Side-chain swaps in a nanobody against DnaJ

The target is the molecular chaperone DnaJ from Betaproteobacteria, possibly a single domain of it: MSQQTAQGYRVACPRCAGTGRVDRHANVRGGVCFACGGSGYRVQKTAPAAPARRFAVSACARRTGELVSPVFWLMAKTERAALTKARAQISKGTGYDPATVTVQPSN

The starting nanobody, numbered sequentially rather than by an antibody scheme: QVQLQESGGGLVQPGGSLRLSCAASGDIDRFDVLGWYRQSPGKQRELVATIFRGGKTNHVYSVKGRFTISRENAKNAWYLQMNSLKPEDTGVYYCHAPDPYGGESWGQGTQVTVSS

Here is the predicted structure of the unmutated complex.
């Protein structure tokens, strides 16, 4: 989890995944992560990329117009990226009408 | 027009397995996405799993690792292998494949009951 500070953004240390500990160091310095010195984070100047989230994809059947909600799920960082991915999965001449594709955040 | 027929439902003990089949009357390779849905009493129909043209699959969280969707283009069929069944999996299971050339393609459903 990132936090903005005066020195930049704290992001989870990739070596220890934010715990500050690494099991193979347990008998040396109490398992402290050498990459972050036990803090569990590193600082970077730019905001970390937003994590991908799940989107439910809906579309209408091409012939009948029936809405199917959802048709499938996908992961994307933004709704716009989700929509682009969803349309790419639905090709012309298939069962779903690409013009009717919508996406919404899904748990 | 394409017709879909589910089979393979039944009564099973918790921890048991079932294999659902969806037989289509036409070529399934033309569909973008093939799906299995389920409906429990008093709830809305929910998507369980999908398989894309080319074989990529998605499964809802609650069945990941237990259920596997698959397809057999040569038989115009797709399947849902259901392992480690739980009472929460009880419901009517439907297959779905919209047909760009014909009719709407929901099956009539097959009952799955998981009870001790």

All structures and binding outcomes here are computer predictions, not measurements.

The first design makes the swaps G54→N in CDR2 and G103→Y in CDR3, where neither glycine has a lasting contact with the target. Here is what the pair does to this binder: it raises predicted affinity. N54 stays uninvolved, while Y103 lies against target R63, a pairing that suits an aromatic ring. Elsewhere, binder D32 gains a hydrogen bond to target Q89 and contact with target K92, and binder N58 bonds to the backbone of target W73. The tyrosine is the more visible contributor, but neither swap is tested alone. This design becomes the parent sequence.

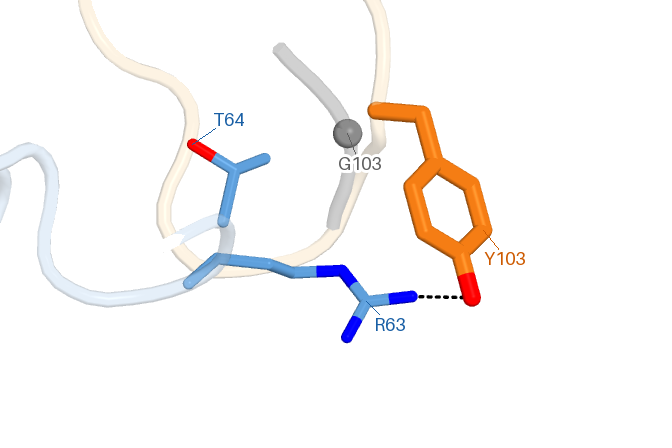
G103→Y beside target R63 and T64, with the old side chain in gray, the new one in orange and target residues in blue. These views use one predicted model apiece and draw its polar contacts as dashes; some don't hold up in repeat predictions, and the text doesn't count them.

The next design combines F52→S and R53→T in CDR2. F52 rests on target F72 and Q89, and R53 grazes target K92. Our model suggests that these swaps severely hinder recognition of the target, and it finds no reliable bound arrangement. Serine cannot cover the surface that a phenyl ring does, so lost aromatic packing is a likely cause.

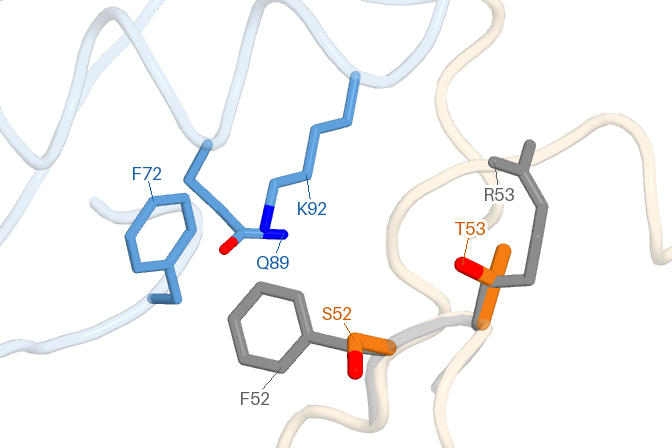
F52→S and R53→T laid onto the parent's pose, with target F72, Q89 and K92.

R53→Q comes with P100→A in CDR3. Both old residues make only light contact, the arginine with target K92 and the proline with target R63 and T94. The expected effect on affinity is strongly detrimental. The binder's placement becomes uncertain, which such slight contacts do not explain. Removing the proline may loosen the loop.

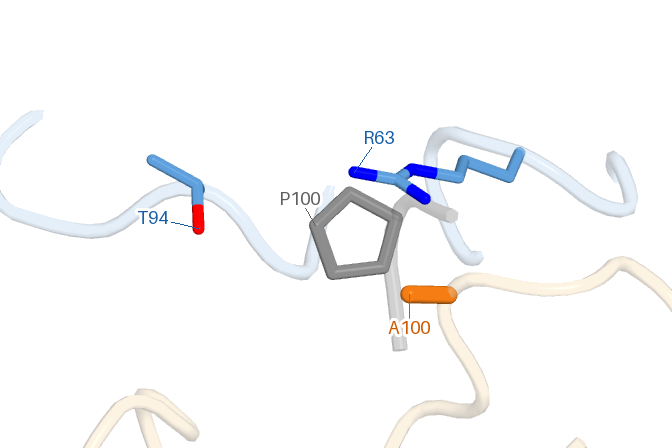
P100→A near target R63 and T94.

T50→Y and H59→A both fall in CDR2. T50 hydrogen-bonds to the backbone of target V71 and sits against target F72, while the backbone of H59 bonds to target R54. Bearing these swaps, the binder is predicted to bind far less strongly, with no well-defined complex. Alanine could in principle keep a backbone bond, so suspicion falls on tyrosine, which is probably too long to put its hydroxyl where threonine does.

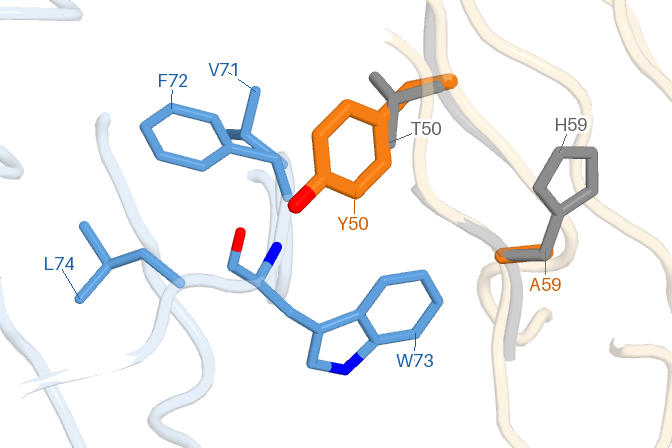
T50→Y and H59→A laid onto the parent's pose, with target V71, F72, W73 and L74.

In CDR3, Y101→D and Y103→M replace a tyrosine that brushes target R63 and another that leans on it. Computationally, this design compares very unfavorably with the parent sequence, and its contacts cannot be assigned with confidence. An aspartate near an arginine might seem attractive, but any charge pairing apparently fails to make up for removing both rings.

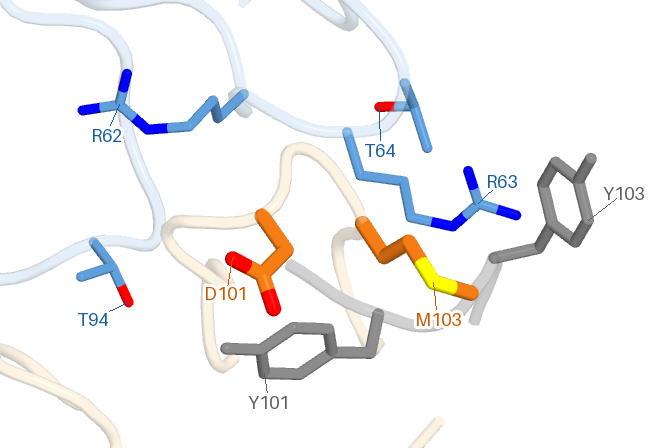
Y101→D and Y103→M laid onto the parent's pose, with target R62, R63, T64 and T94.

F52→N and Y101→G alter the ring that meets target F72 and Q89 and the one that skims target R63. Together they sharply lower predicted affinity and leave the binding mode unresolved. A polar amide is probably a poor partner for target F72, and glycine may add unwanted flexibility to CDR3.

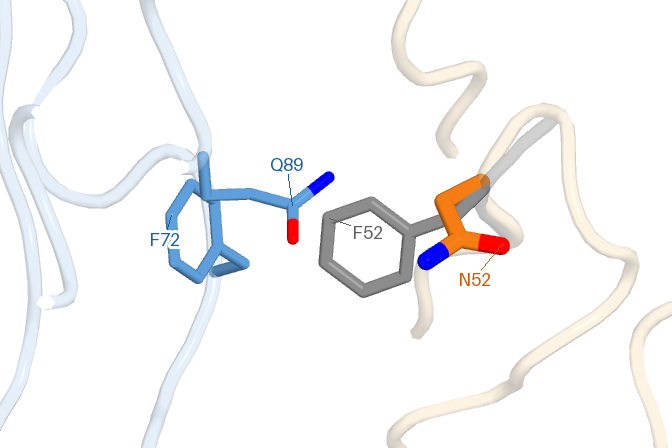
F52→N laid onto the parent's pose, with target F72 and Q89.

Another design pairs R53→K, at the fringe of the interface by target K92, with P98→H in CDR3, where proline nestles against target G95 and Y96. Our model suggests that the pair greatly hinders recognition, and no trustworthy complex emerges. Lysine preserves the charge, so the likelier problem is fitting a histidine ring so close to the target's backbone.

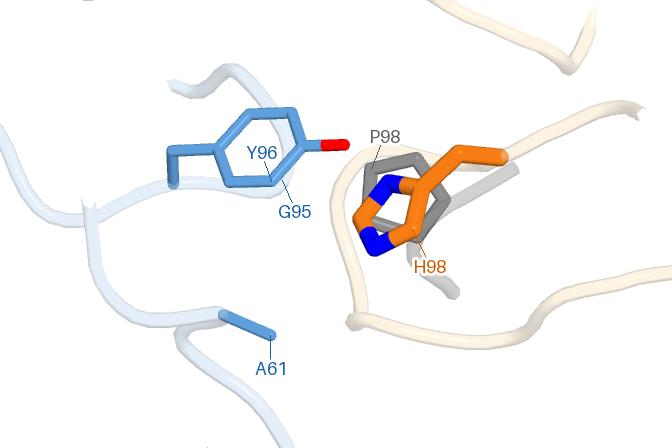
P98→H near target A61, G95 and Y96.

R53→W again replaces the arginine that grazes target K92, and H96→L replaces a CDR3 histidine that hydrogen-bonds to target Y96. The predicted effect on affinity is highly detrimental, and the binder has no settled position. Leucine cannot make that bond, and tryptophan may be awkwardly bulky at the edge of the interface. Either could be responsible.

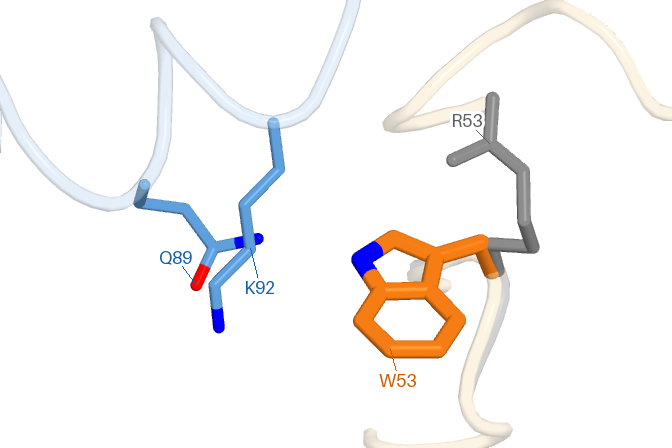
R53→W laid onto the parent's pose, with target Q89 and K92.

P100→I and Y101→K change neighbors in CDR3 that both lightly touch target R63, with the proline also reaching target T94. With these swaps, the binder is expected to bind much less strongly. There is no dependable structure to inspect, but lysine may be repelled by target R62 and R63, and the loop may change shape without its proline.

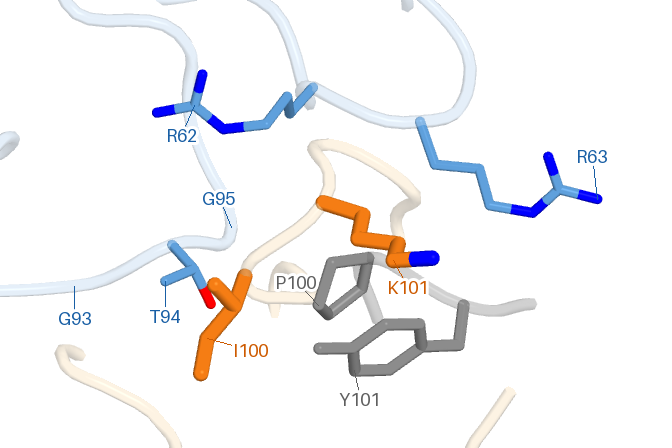
P100→I and Y101→K laid onto the parent's pose, with target R62, R63, G93, T94 and G95.

P98→A and P100→S replace both CDR3 prolines, the first seated on target G95 and Y96 and the second just reaching target R63 and T94. In the calculations, this binder fares far worse than the parent sequence and adopts no clear orientation. The smaller, more flexible residues may give up both packing and loop shape.

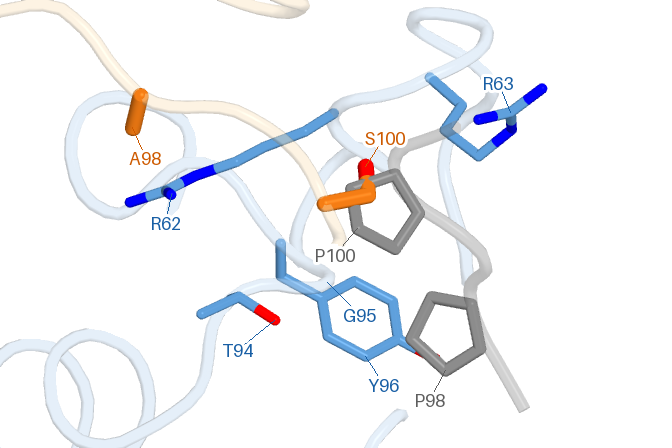
P98→A and P100→S with target R62, R63, T94, G95 and Y96.

P98→T and Y101→L revisit the proline against target G95 and Y96 and the tyrosine bordering target R63. What they do to this binder is lower its predicted affinity steeply, leaving its contacts uncertain. Every design that replaces Y101 has fared badly, so that ring may matter more than its light contact implies, although it is never changed alone.

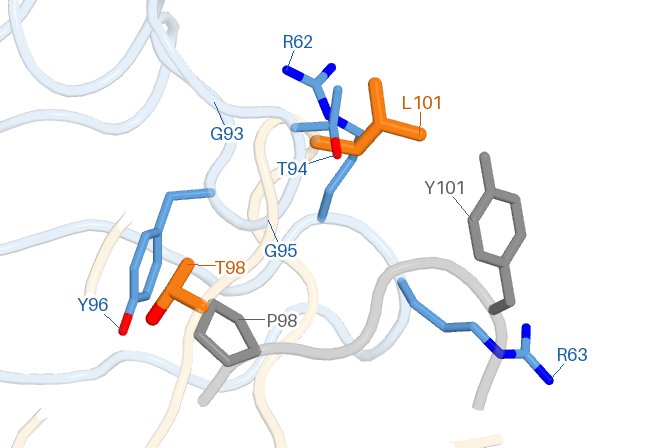
P98→T and Y101→L laid onto the parent's pose, with target R62, R63 and G93 through Y96.

In CDR1, R30→S changes a residue with no persistent target contact, and V33→I changes one that touches target V71. Our model suggests that these swaps enhance recognition of the target. S30 makes no stable contact either, but I33 reaches target F72 and Y96 as well as V71. Binder H96 also gains contact with target V68, while binder D32 loses target K92. The extra methyl group plausibly fills a hydrophobic space, though a contribution from S30 cannot be excluded. Both swaps join the parent sequence.

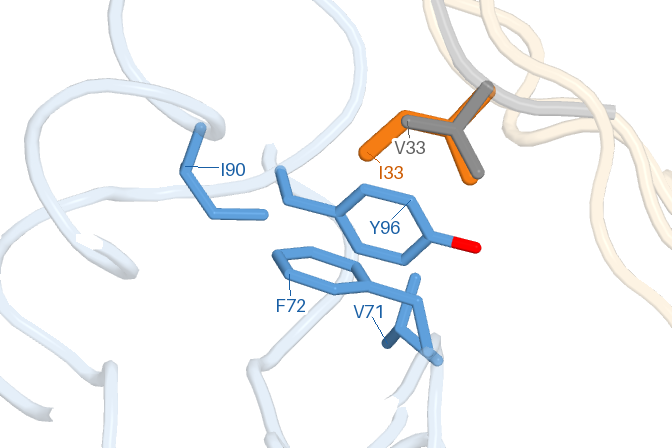
V33→I among target V71, F72, I90 and Y96.

I33→E and F52→Q act on the isoleucine that meets target V71, F72 and Y96 and the phenylalanine that meets target F72 and Q89. The computed effect on affinity is severely detrimental, with no convincing bound structure. Burying a charge and an amide against this largely nonpolar patch probably costs hydration and returns little.

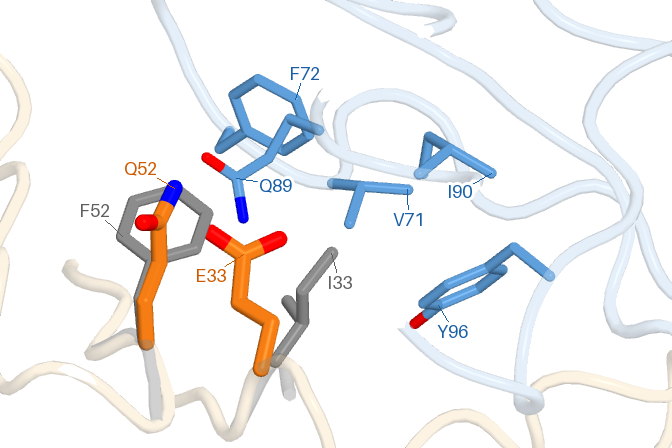
I33→E and F52→Q laid onto the parent's pose, with target V71, F72, Q89, I90 and Y96.

I33→V and Y103→G restore two starting residues. In the current parent, I33 contacts target V71, F72 and Y96, while Y103 has no consistent partner. Bearing these reversions, the binder is predicted to bind far more weakly and cannot be placed reliably. N54 and S30 are still present, so they evidently cannot sustain the gains by themselves. I33, Y103 or both appear to matter.

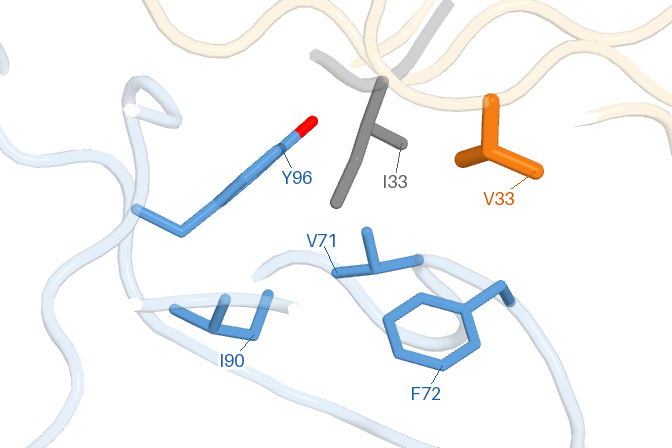
I33→V among target V71, F72, I90 and Y96.

D32→F replaces the CDR1 aspartate that hydrogen-bonds to target Q89, and P98→R replaces the proline on target G95 and Y96. Computationally, the design compares very poorly with the parent sequence, and its binding geometry is in doubt. Phenylalanine cannot keep the aspartate's bond, and arginine may be too large for position 98.

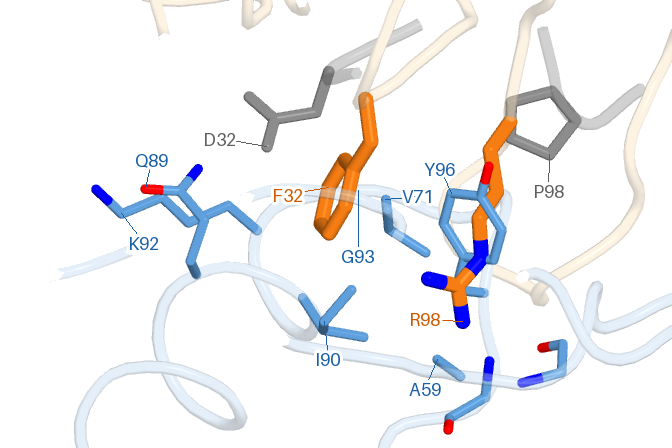
D32→F and P98→R laid onto the parent's pose, with target residues including V71, Q89, K92 and Y96.

I33→L reshapes the side chain that touches target V71, F72 and Y96, and D99→T replaces a CDR3 aspartate in marginal contact with target R63. Here the swaps lower predicted affinity by a large margin. L33 keeps target F72 and Y96 but trades V71 for T94, and T99 only brushes target T94 and G95. Binder G102 gains a backbone hydrogen bond with target R63, while binder H96 loses target V68. Leucine's branching may fit less well, or the aspartate's charge may be useful near target R63.

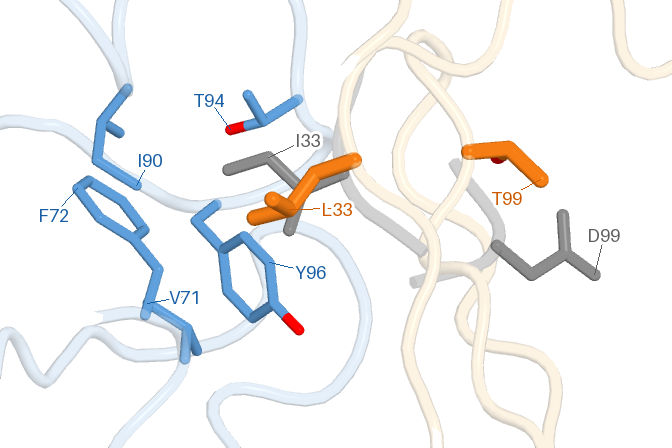
I33→L and D99→T with target V71, F72, I90, T94 and Y96.

P98→T returns, now with E104→Q in CDR3. The proline sits on target G95 and Y96, and the glutamate has no regular target contact. Our model suggests that this pair enhances recognition of the target. T98 keeps the proline's contacts and hydrogen-bonds to target Y96, which binder H96 no longer touches. Q104 settles against target A61 and E66 and hydrogen-bonds to the latter. Binder D32 and I33 gain contact with target T94, and the backbone of binder P100 bonds to target R62.

The neutral amide probably turns repulsion from target E66 into a useful bond, though the two swaps are not separated. Since threonine is accommodated here, its earlier poor showing points toward Y101→L or the different sequence context. Both swaps are kept.

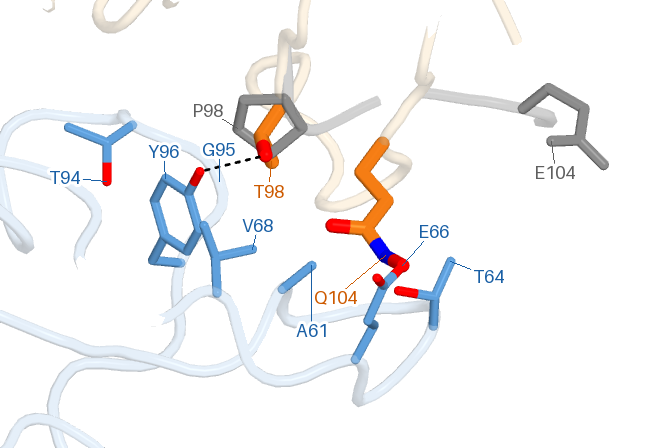
P98→T and E104→Q with target A61, T64, E66, V68, T94, G95 and Y96.

The best design overall carries R30→S, V33→I, G54→N, P98→T, G103→Y and E104→Q. It is predicted to bind far better than the starting nanobody, with a confidently modelled interface: QVQLQESGGGLVQPGGSLRLSCAASGDIDSFDILGWYRQSPGKQRELVATIFRNGKTNHVYSVKGRFTISRENAKNAWYLQMNSLKPEDTGVYYCHATDPYGYQSWGQGTQVTVSS

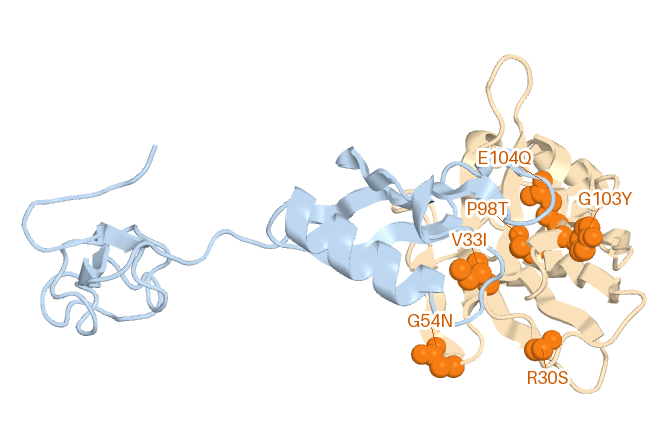
The final complex, with the target in pale blue, the binder in pale orange and side chains that differ from the start as orange spheres.

The predictions favor a binder that covers the target's hydrophobic stretch from P70 to W73, together with nearby Y96. On the binder, that means isoleucine at 33, an aromatic ring at 52, and framework L47 and V60 against target W73. Binder Y37, T50 and N58 supply hydrogen bonds to the backbone of the same stretch, and D32 supplies one to target Q89.

In CDR3, they favor a compact residue at 98, threonine or proline, and a neutral hydrogen-bonding side chain at 104 facing target E66. They also favor keeping binder P100, Y101 and G102, whose backbones engage target R62 and R63, with Y103 lying against R63.

They disfavor polar or charged residues at binder positions 33 and 52, bulky ones at 50 and 98, and replacing R53 or D99 through Y101 merely because their side-chain contacts look slight. All swaps come in pairs, so each preference for a single position remains an inference.